# Substitutions in a nanobody against a DUF493 domain-containing protein

The target was a DUF493 domain-containing protein from a Flavobacteriaceae bacterium.

Target sequence: MSNNTADEFYEKLKKQLDELNVWPSIYPFKFILPNDVEKHEQLKNCFHDLDAKIAVKTSKTKKYFSFTILVEMPNADAIIDKYKEVTKIDGIISL

Starting nanobody (VHH), numbered sequentially along the chain: QVQLVQSGGGLVQAGGSLRLSCAASVRVSSLASVGWYRQAPGKQRELVADILSIGYIRYADSGKGRFTISRDNAKNTVYLQMNRLKPEDTAVYYCHAVWDDGDTGDAWGQGTQVTVSS

All structures and outcomes below were computed, and none reflects a measured affinity.

## D103P

D103P replaced a binder CDR3 aspartate that lay against target K60 and hydrogen-bonded to its backbone. Against the reference, initially the starting design, the predicted call was far worse. The candidate could not be placed reliably on the target. Proline lacks the carboxylate and restricts the backbone, and either change may have disrupted the loop.

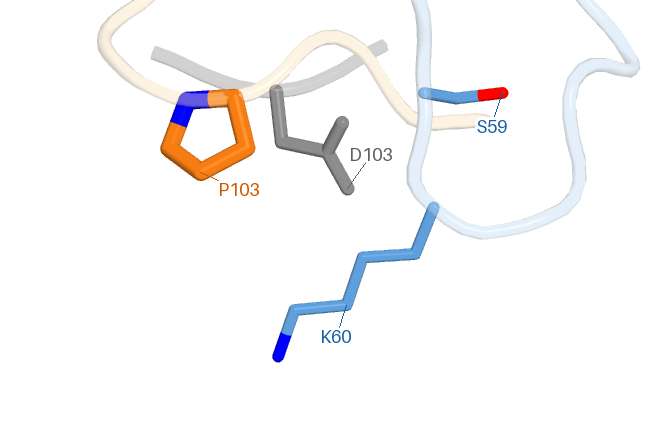
D103P is shown near target S59 and K60, with the old side chain gray, the new one orange and target residues blue. Each close-up shows one of several predicted models, with close polar atoms joined by dashes; a bond that most other predictions lack is treated as absent in the text.

## A32L+V98Y+D100E

Binder A32, in CDR1, had grazed target I32, I93 and L95. In CDR3, V98 had rested on target I93, and D100 had contacted target I32 and formed a salt bridge with K30. Predicted affinity declined steeply from the reference, and no dependable binding geometry emerged. All three side chains grew, so crowding was plausible, but their effects could not be separated.

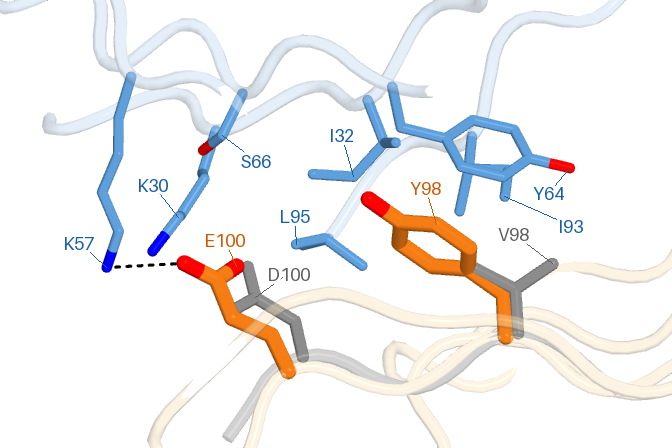
D100E and V98Y are shown with target K30, I32, K57 and I93.

## I57L+R58E+Y59R

Of these binder CDR2 residues, only R58 had a steady contact, a hydrogen bond to the backbone of target I92. Due to the three substitutions, the modelled interaction was undermined. R59 took over the hydrogen bond, E58 made no lasting contact, and L57 brushed target Y10 and T87. Binder Y56 left target A6, F9 and Y10 for T5. New contacts from binder S53 and I54 apparently did not compensate for this rearrangement.

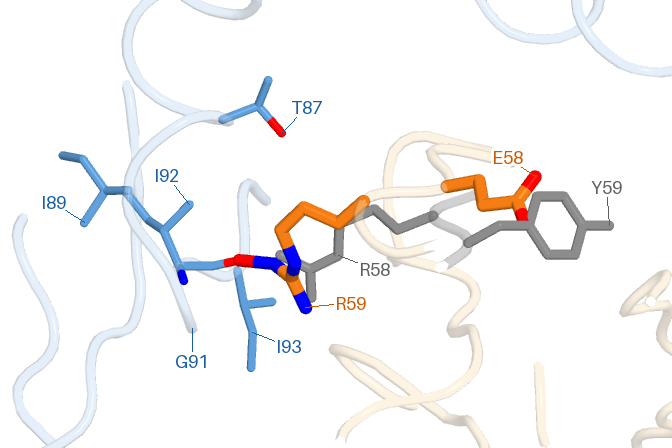
Y59R and R58E are shown near target G91, I92 and I93, with the old binder laid onto the new pose.

## G55L+D100N+G105R

Binder G55 (CDR2) and G105 (CDR3) had lightly touched target F9 and Y64, respectively, while D100 paired with target K30. Relative to the reference, the candidate's predicted interaction was neither stronger nor weaker, and it was not retained. L55 settled against target F9 and Y10, and binder R58 paired with target D90. However, N100 lost the salt bridge, R105 brought positive charge near target K60, and binder I54 left target S94 and L95. Gains and losses may have cancelled.

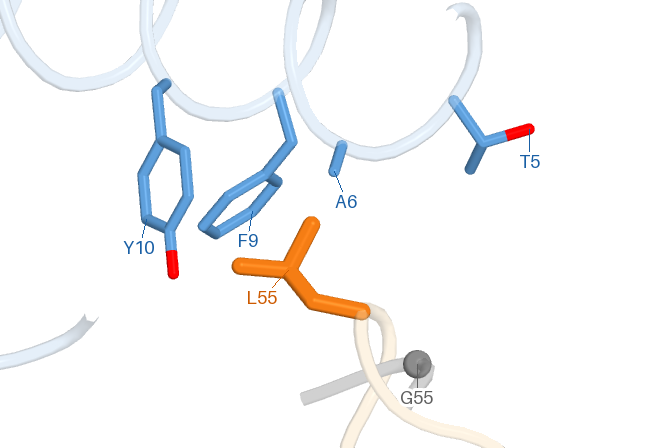
G55L is shown with target A6, F9 and Y10, with the old binder laid onto the new pose.

## W99Y

Binder W99, in CDR3, had no persistent contact with the target. The model suggested that W99Y probably bound about as well as the reference, which was kept. Y99 also stayed clear of the target, consistent with a position outside the interface, although neighboring D100 lost its contact with target I32.

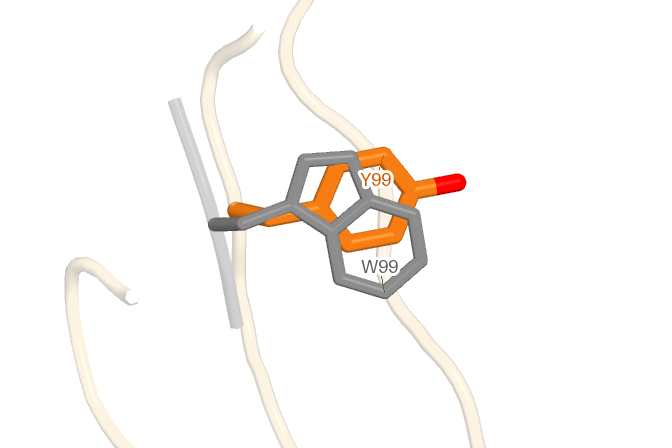
W99Y is shown with no target residue close enough to be drawn.

## Y59F

Y59F removed the hydroxyl from a binder CDR2 residue with no steady target contact. The binder's predicted hold was essentially unchanged, and the substitution was set aside. F59 was likewise unengaged, suggesting that the hydroxyl contributed little.

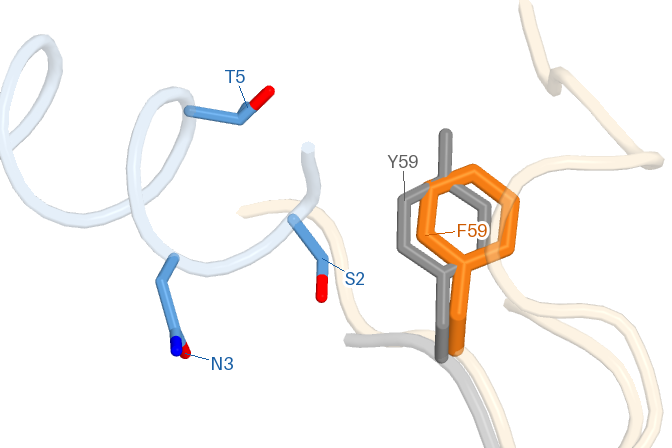
Y59F is shown near target S2, N3 and T5.

## T104V

Binder T104, in CDR3, had rested against target I32 and Y64. The computed call for T104V was better, and this candidate became the reference. V104 kept both partners, while binder D100 lost contact with target I32. Valine resembles threonine in shape but has a methyl in place of the hydroxyl, which probably suited these largely nonpolar neighbors.

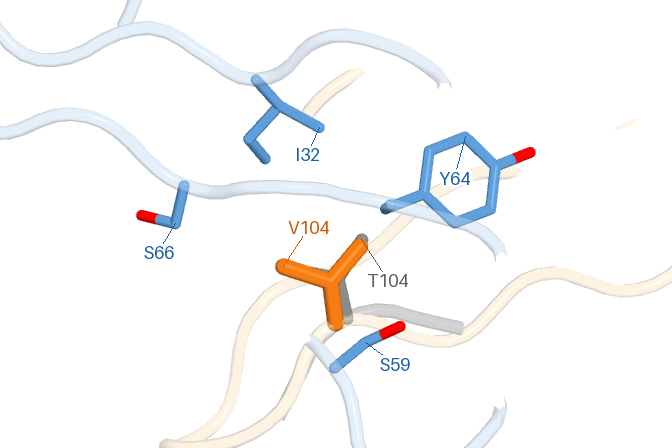
T104V is shown with target I32, S59, Y64 and S66.

## L52D+S53A+Y56K

In binder CDR2, L52 had contacted target I93, S53 had skimmed S94 and L95, and Y56 had lain against A6, F9, Y10 and T87. Predicted affinity improved over the reference, and all three substitutions were carried forward.

D52 hydrogen-bonded to the backbone of target S94, and binder A53 and I54 bonded to S94 backbone to backbone. Binder A53 and A32 settled against target L95, while K56 kept contact with target F9 and T87. Closer pairing with the target's C-terminal backbone may explain the gain, though no single substitution could be credited.

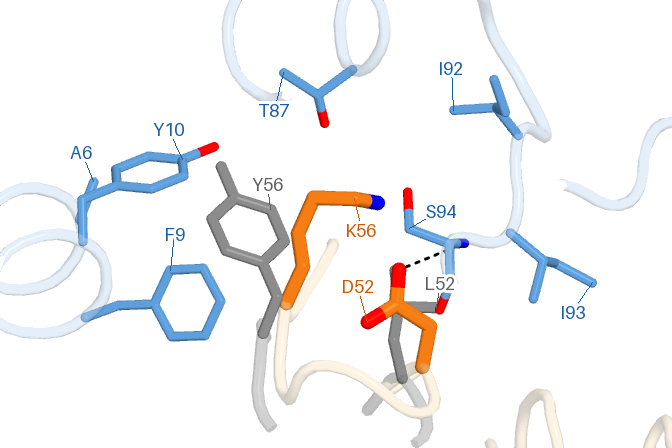
Y56K and L52D are shown with target F9, T87, I93 and S94.

## D103N

D103N neutralized the binder aspartate that bonded to the backbone of target K60. Due to this substitution, the computed interaction was weakened. N103 had no stable partner, although binder V98, D100 and V104 gained contacts. Since both proline and asparagine fared worse, the negative charge may have helped hold the loop near this lysine-rich stretch of the target.

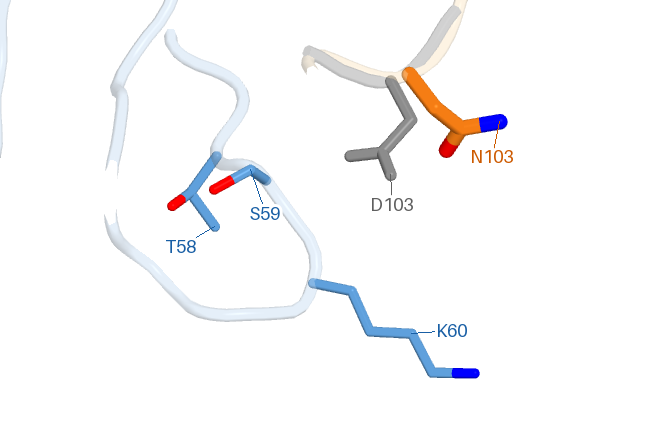
D103N is shown with target T58, S59 and K60.

## D106E

Binder D106, in CDR3, had formed a salt bridge with target K63 and leaned on Y64. Relative to the reference, D106E made the predicted interaction stronger, and it was adopted.

E106 kept both contacts and also lay against K63. The pose shifted: binder I54 reached target Y10, V98 reached target I32, and K56 left target F9 and bonded to the backbone of I92. The backbone hydrogen bonds from binder I54 to target S94 and from binder D103 to target K60 were lost. The longer side chain may have preserved the charge pair while letting the binder seat better overall.

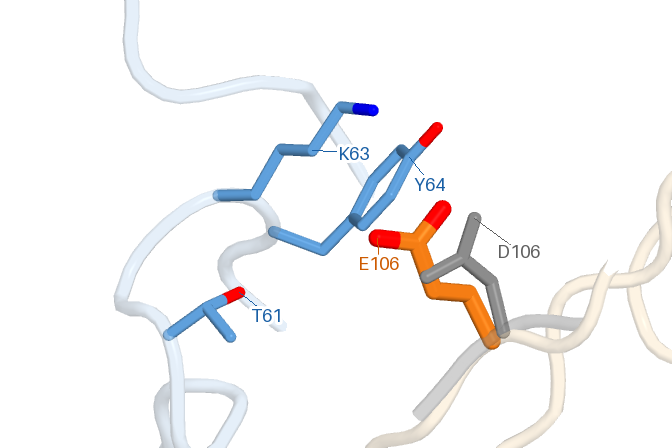
D106E is shown with target T61, K63 and Y64.

## H96Y

Binder H96, at the base of CDR3, had only grazed target Y64. In the model, H96Y probably bound far worse than the reference. Y96 hydrogen-bonded to Y64, and binder G55 gained a backbone bond to target A6, but binder E106 lost contact with Y64 and V104 with target T58. The larger ring may have displaced CDR3, at a cost that the new bonds did not offset.

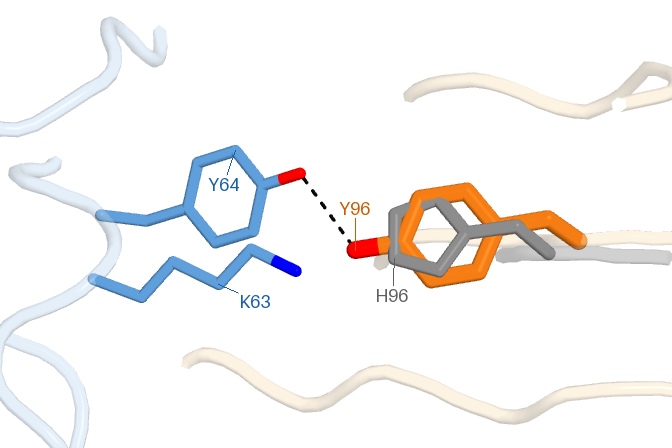
H96Y is shown with target K63 and Y64.

## D52V+I54V+G102S

Binder D52 had contacted target I93 and bonded to the backbone of S94, while I54 touched F9, Y10, S94 and L95. The backbone of binder G102 had bonded to target K57. With these substitutions, the predicted hold loosened sharply, and the binder's position became uncertain. Losing the carboxylate, shortening a hydrophobic side chain and restricting the flexible glycine position could each have contributed.

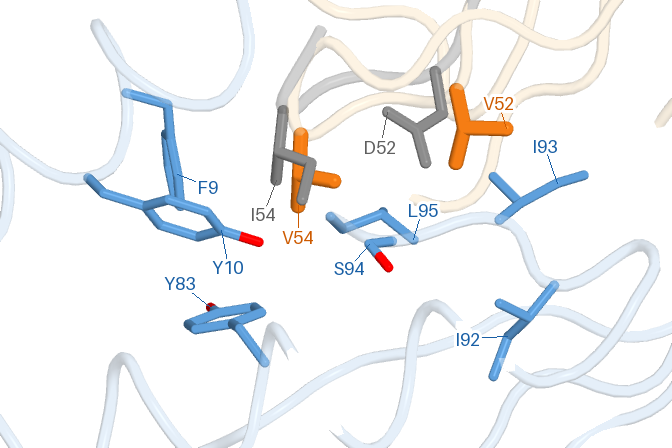
I54V and D52V are shown near target F9, Y10, S94 and L95, with the candidate laid onto the earlier design's pose.

## I57Y

Binder I57, in CDR2, had made no sustained target contact. The predicted call for I57Y was no appreciable difference, so the reference stood. Y57 reached target N3 and T5, but these contacts near the N terminus apparently added little.

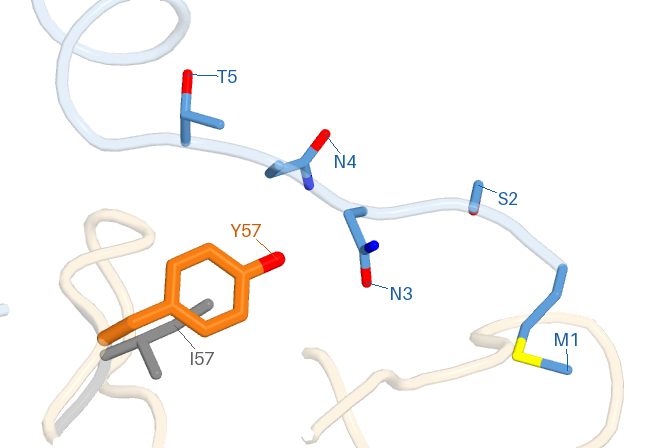
I57Y is shown near target residues M1 to T5.

## A32V

Binder A32, in CDR1, had sat against target L95. With A32V, predicted affinity fell below that of the reference. V32 touched both I93 and L95 of the target, and several other contacts appeared, including the restored bond from binder D103 to target K60. However, binder D100 lost its salt bridge with target K57 and hydrogen bond to S66, and V98 left target I32. The added bulk may have nudged CDR3 out of place.

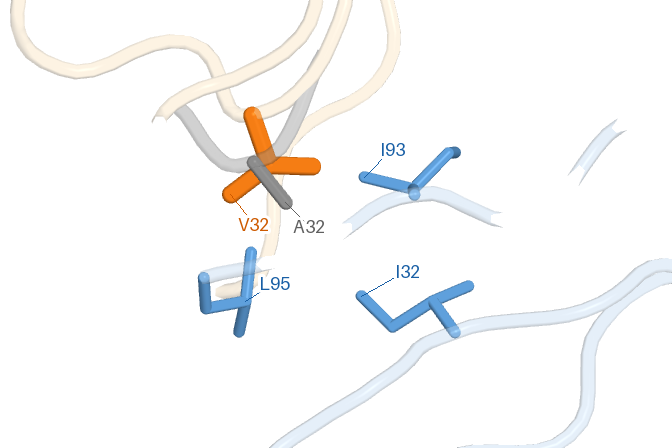
A32V is shown with target I32, I93 and L95.

## I54V

I54V, now tested alone, shortened the binder residue that spanned target F9, Y10, S94 and L95. Due to this substitution, the modelled interaction was undermined. V54 kept F9, S94 and L95 but touched Y83 instead of Y10, suggesting that isoleucine filled this site better. The decline was milder than with D52V+I54V+G102S, so the other substitutions probably contributed there.

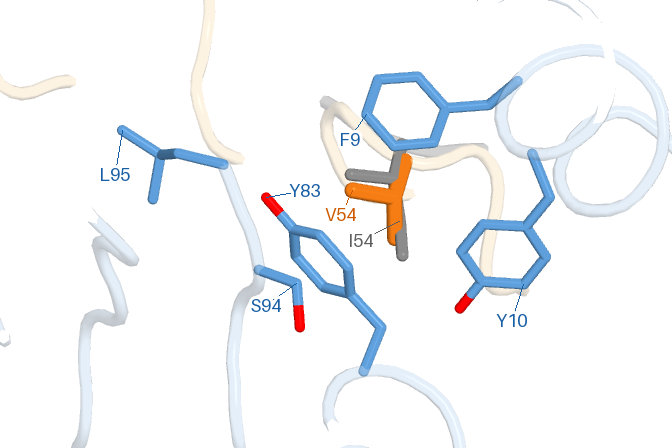
I54V is shown with target F9, Y10, Y83, S94 and L95.

## V104H

In the reference, binder V104 lay along target K57, T58 and S59. V104H made the predicted interaction far weaker, and the complex could not be modelled with confidence. Together with T104V, this suggested that the site favored a compact nonpolar side chain over a larger polar ring.

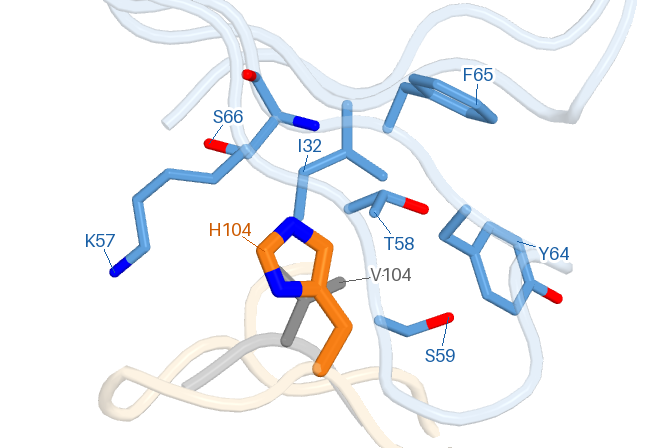
V104H is shown with target K57, T58, S59 and Y64.

## A32M

A32M placed a long, flexible side chain where the binder's alanine had met target L95. By prediction, the candidate probably bound worse than the reference. M32 only brushed L95, and binder I54 lost that contact, although D100 moved against target S66. As with valine, the position appeared to have little room beyond a methyl group.

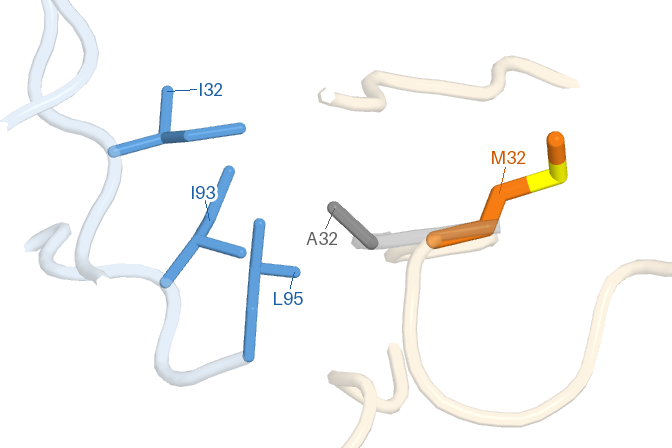
A32M is shown with target I32, I93 and L95.

## V98F

Binder V98, in CDR3, had nestled among target I32, Y64 and I93. With V98F, the computed hold loosened greatly, and no reliable pose was found. The ring was probably too large for this site, consistent with the earlier candidate containing V98Y.

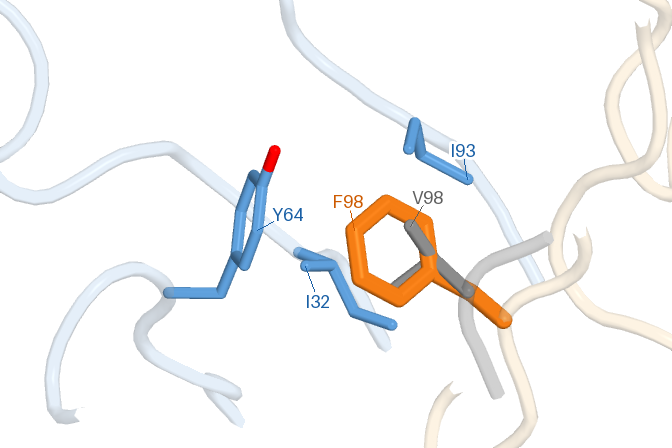
V98F is shown with target I32, Y64 and I93.

## Final design and target preferences

The best design combined L52D+S53A+Y56K with T104V and D106E. It was predicted to bind far better than the starting nanobody, with a confidently modelled interface.

Final sequence: QVQLVQSGGGLVQAGGSLRLSCAASVRVSSLASVGWYRQAPGKQRELVADIDAIGKIRYADSGKGRFTISRDNAKNTVYLQMNRLKPEDTAVYYCHAVWDDGDVGEAWGQGTQVTVSS

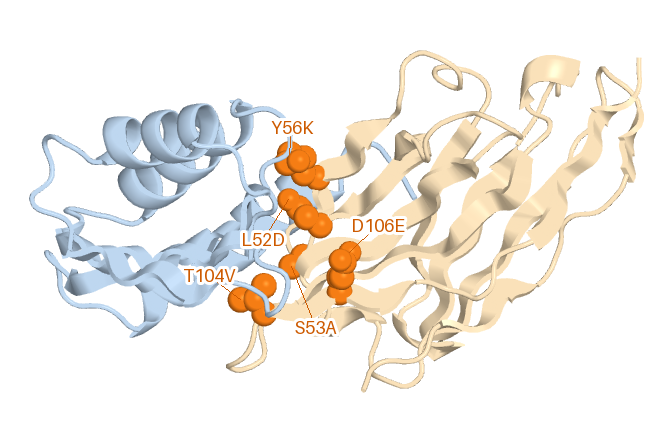
The whole final complex is shown with the target pale blue, the binder pale orange and side chains that differ from the start as orange spheres.

The predictions favored closely fitted nonpolar side chains on the binder: alanine at 32 against target L95, isoleucine at 54 between target F9, Y10 and L95, valine at 98 among target I32, Y64 and I93, and valine at 104 along target K57 to S59. In CDR2, they favored D52, A53 and K56 as a group, which hydrogen-bonded to the target backbone at S94 and I92.

They also favored an acidic CDR3 facing the target's lysines, with E106 paired to K63 and D103 retained despite its lost hydrogen bond. Binder D100 paired with target K30 and K57, and G102 bonded to K57, although neither position was varied alone.

The predictions argued against added bulk at binder positions 32, 96, 98 and 104, shortening I54, and replacing D103 with proline or asparagine. Aromatic substitutions at binder positions 57, 59 and 99 made little predicted difference.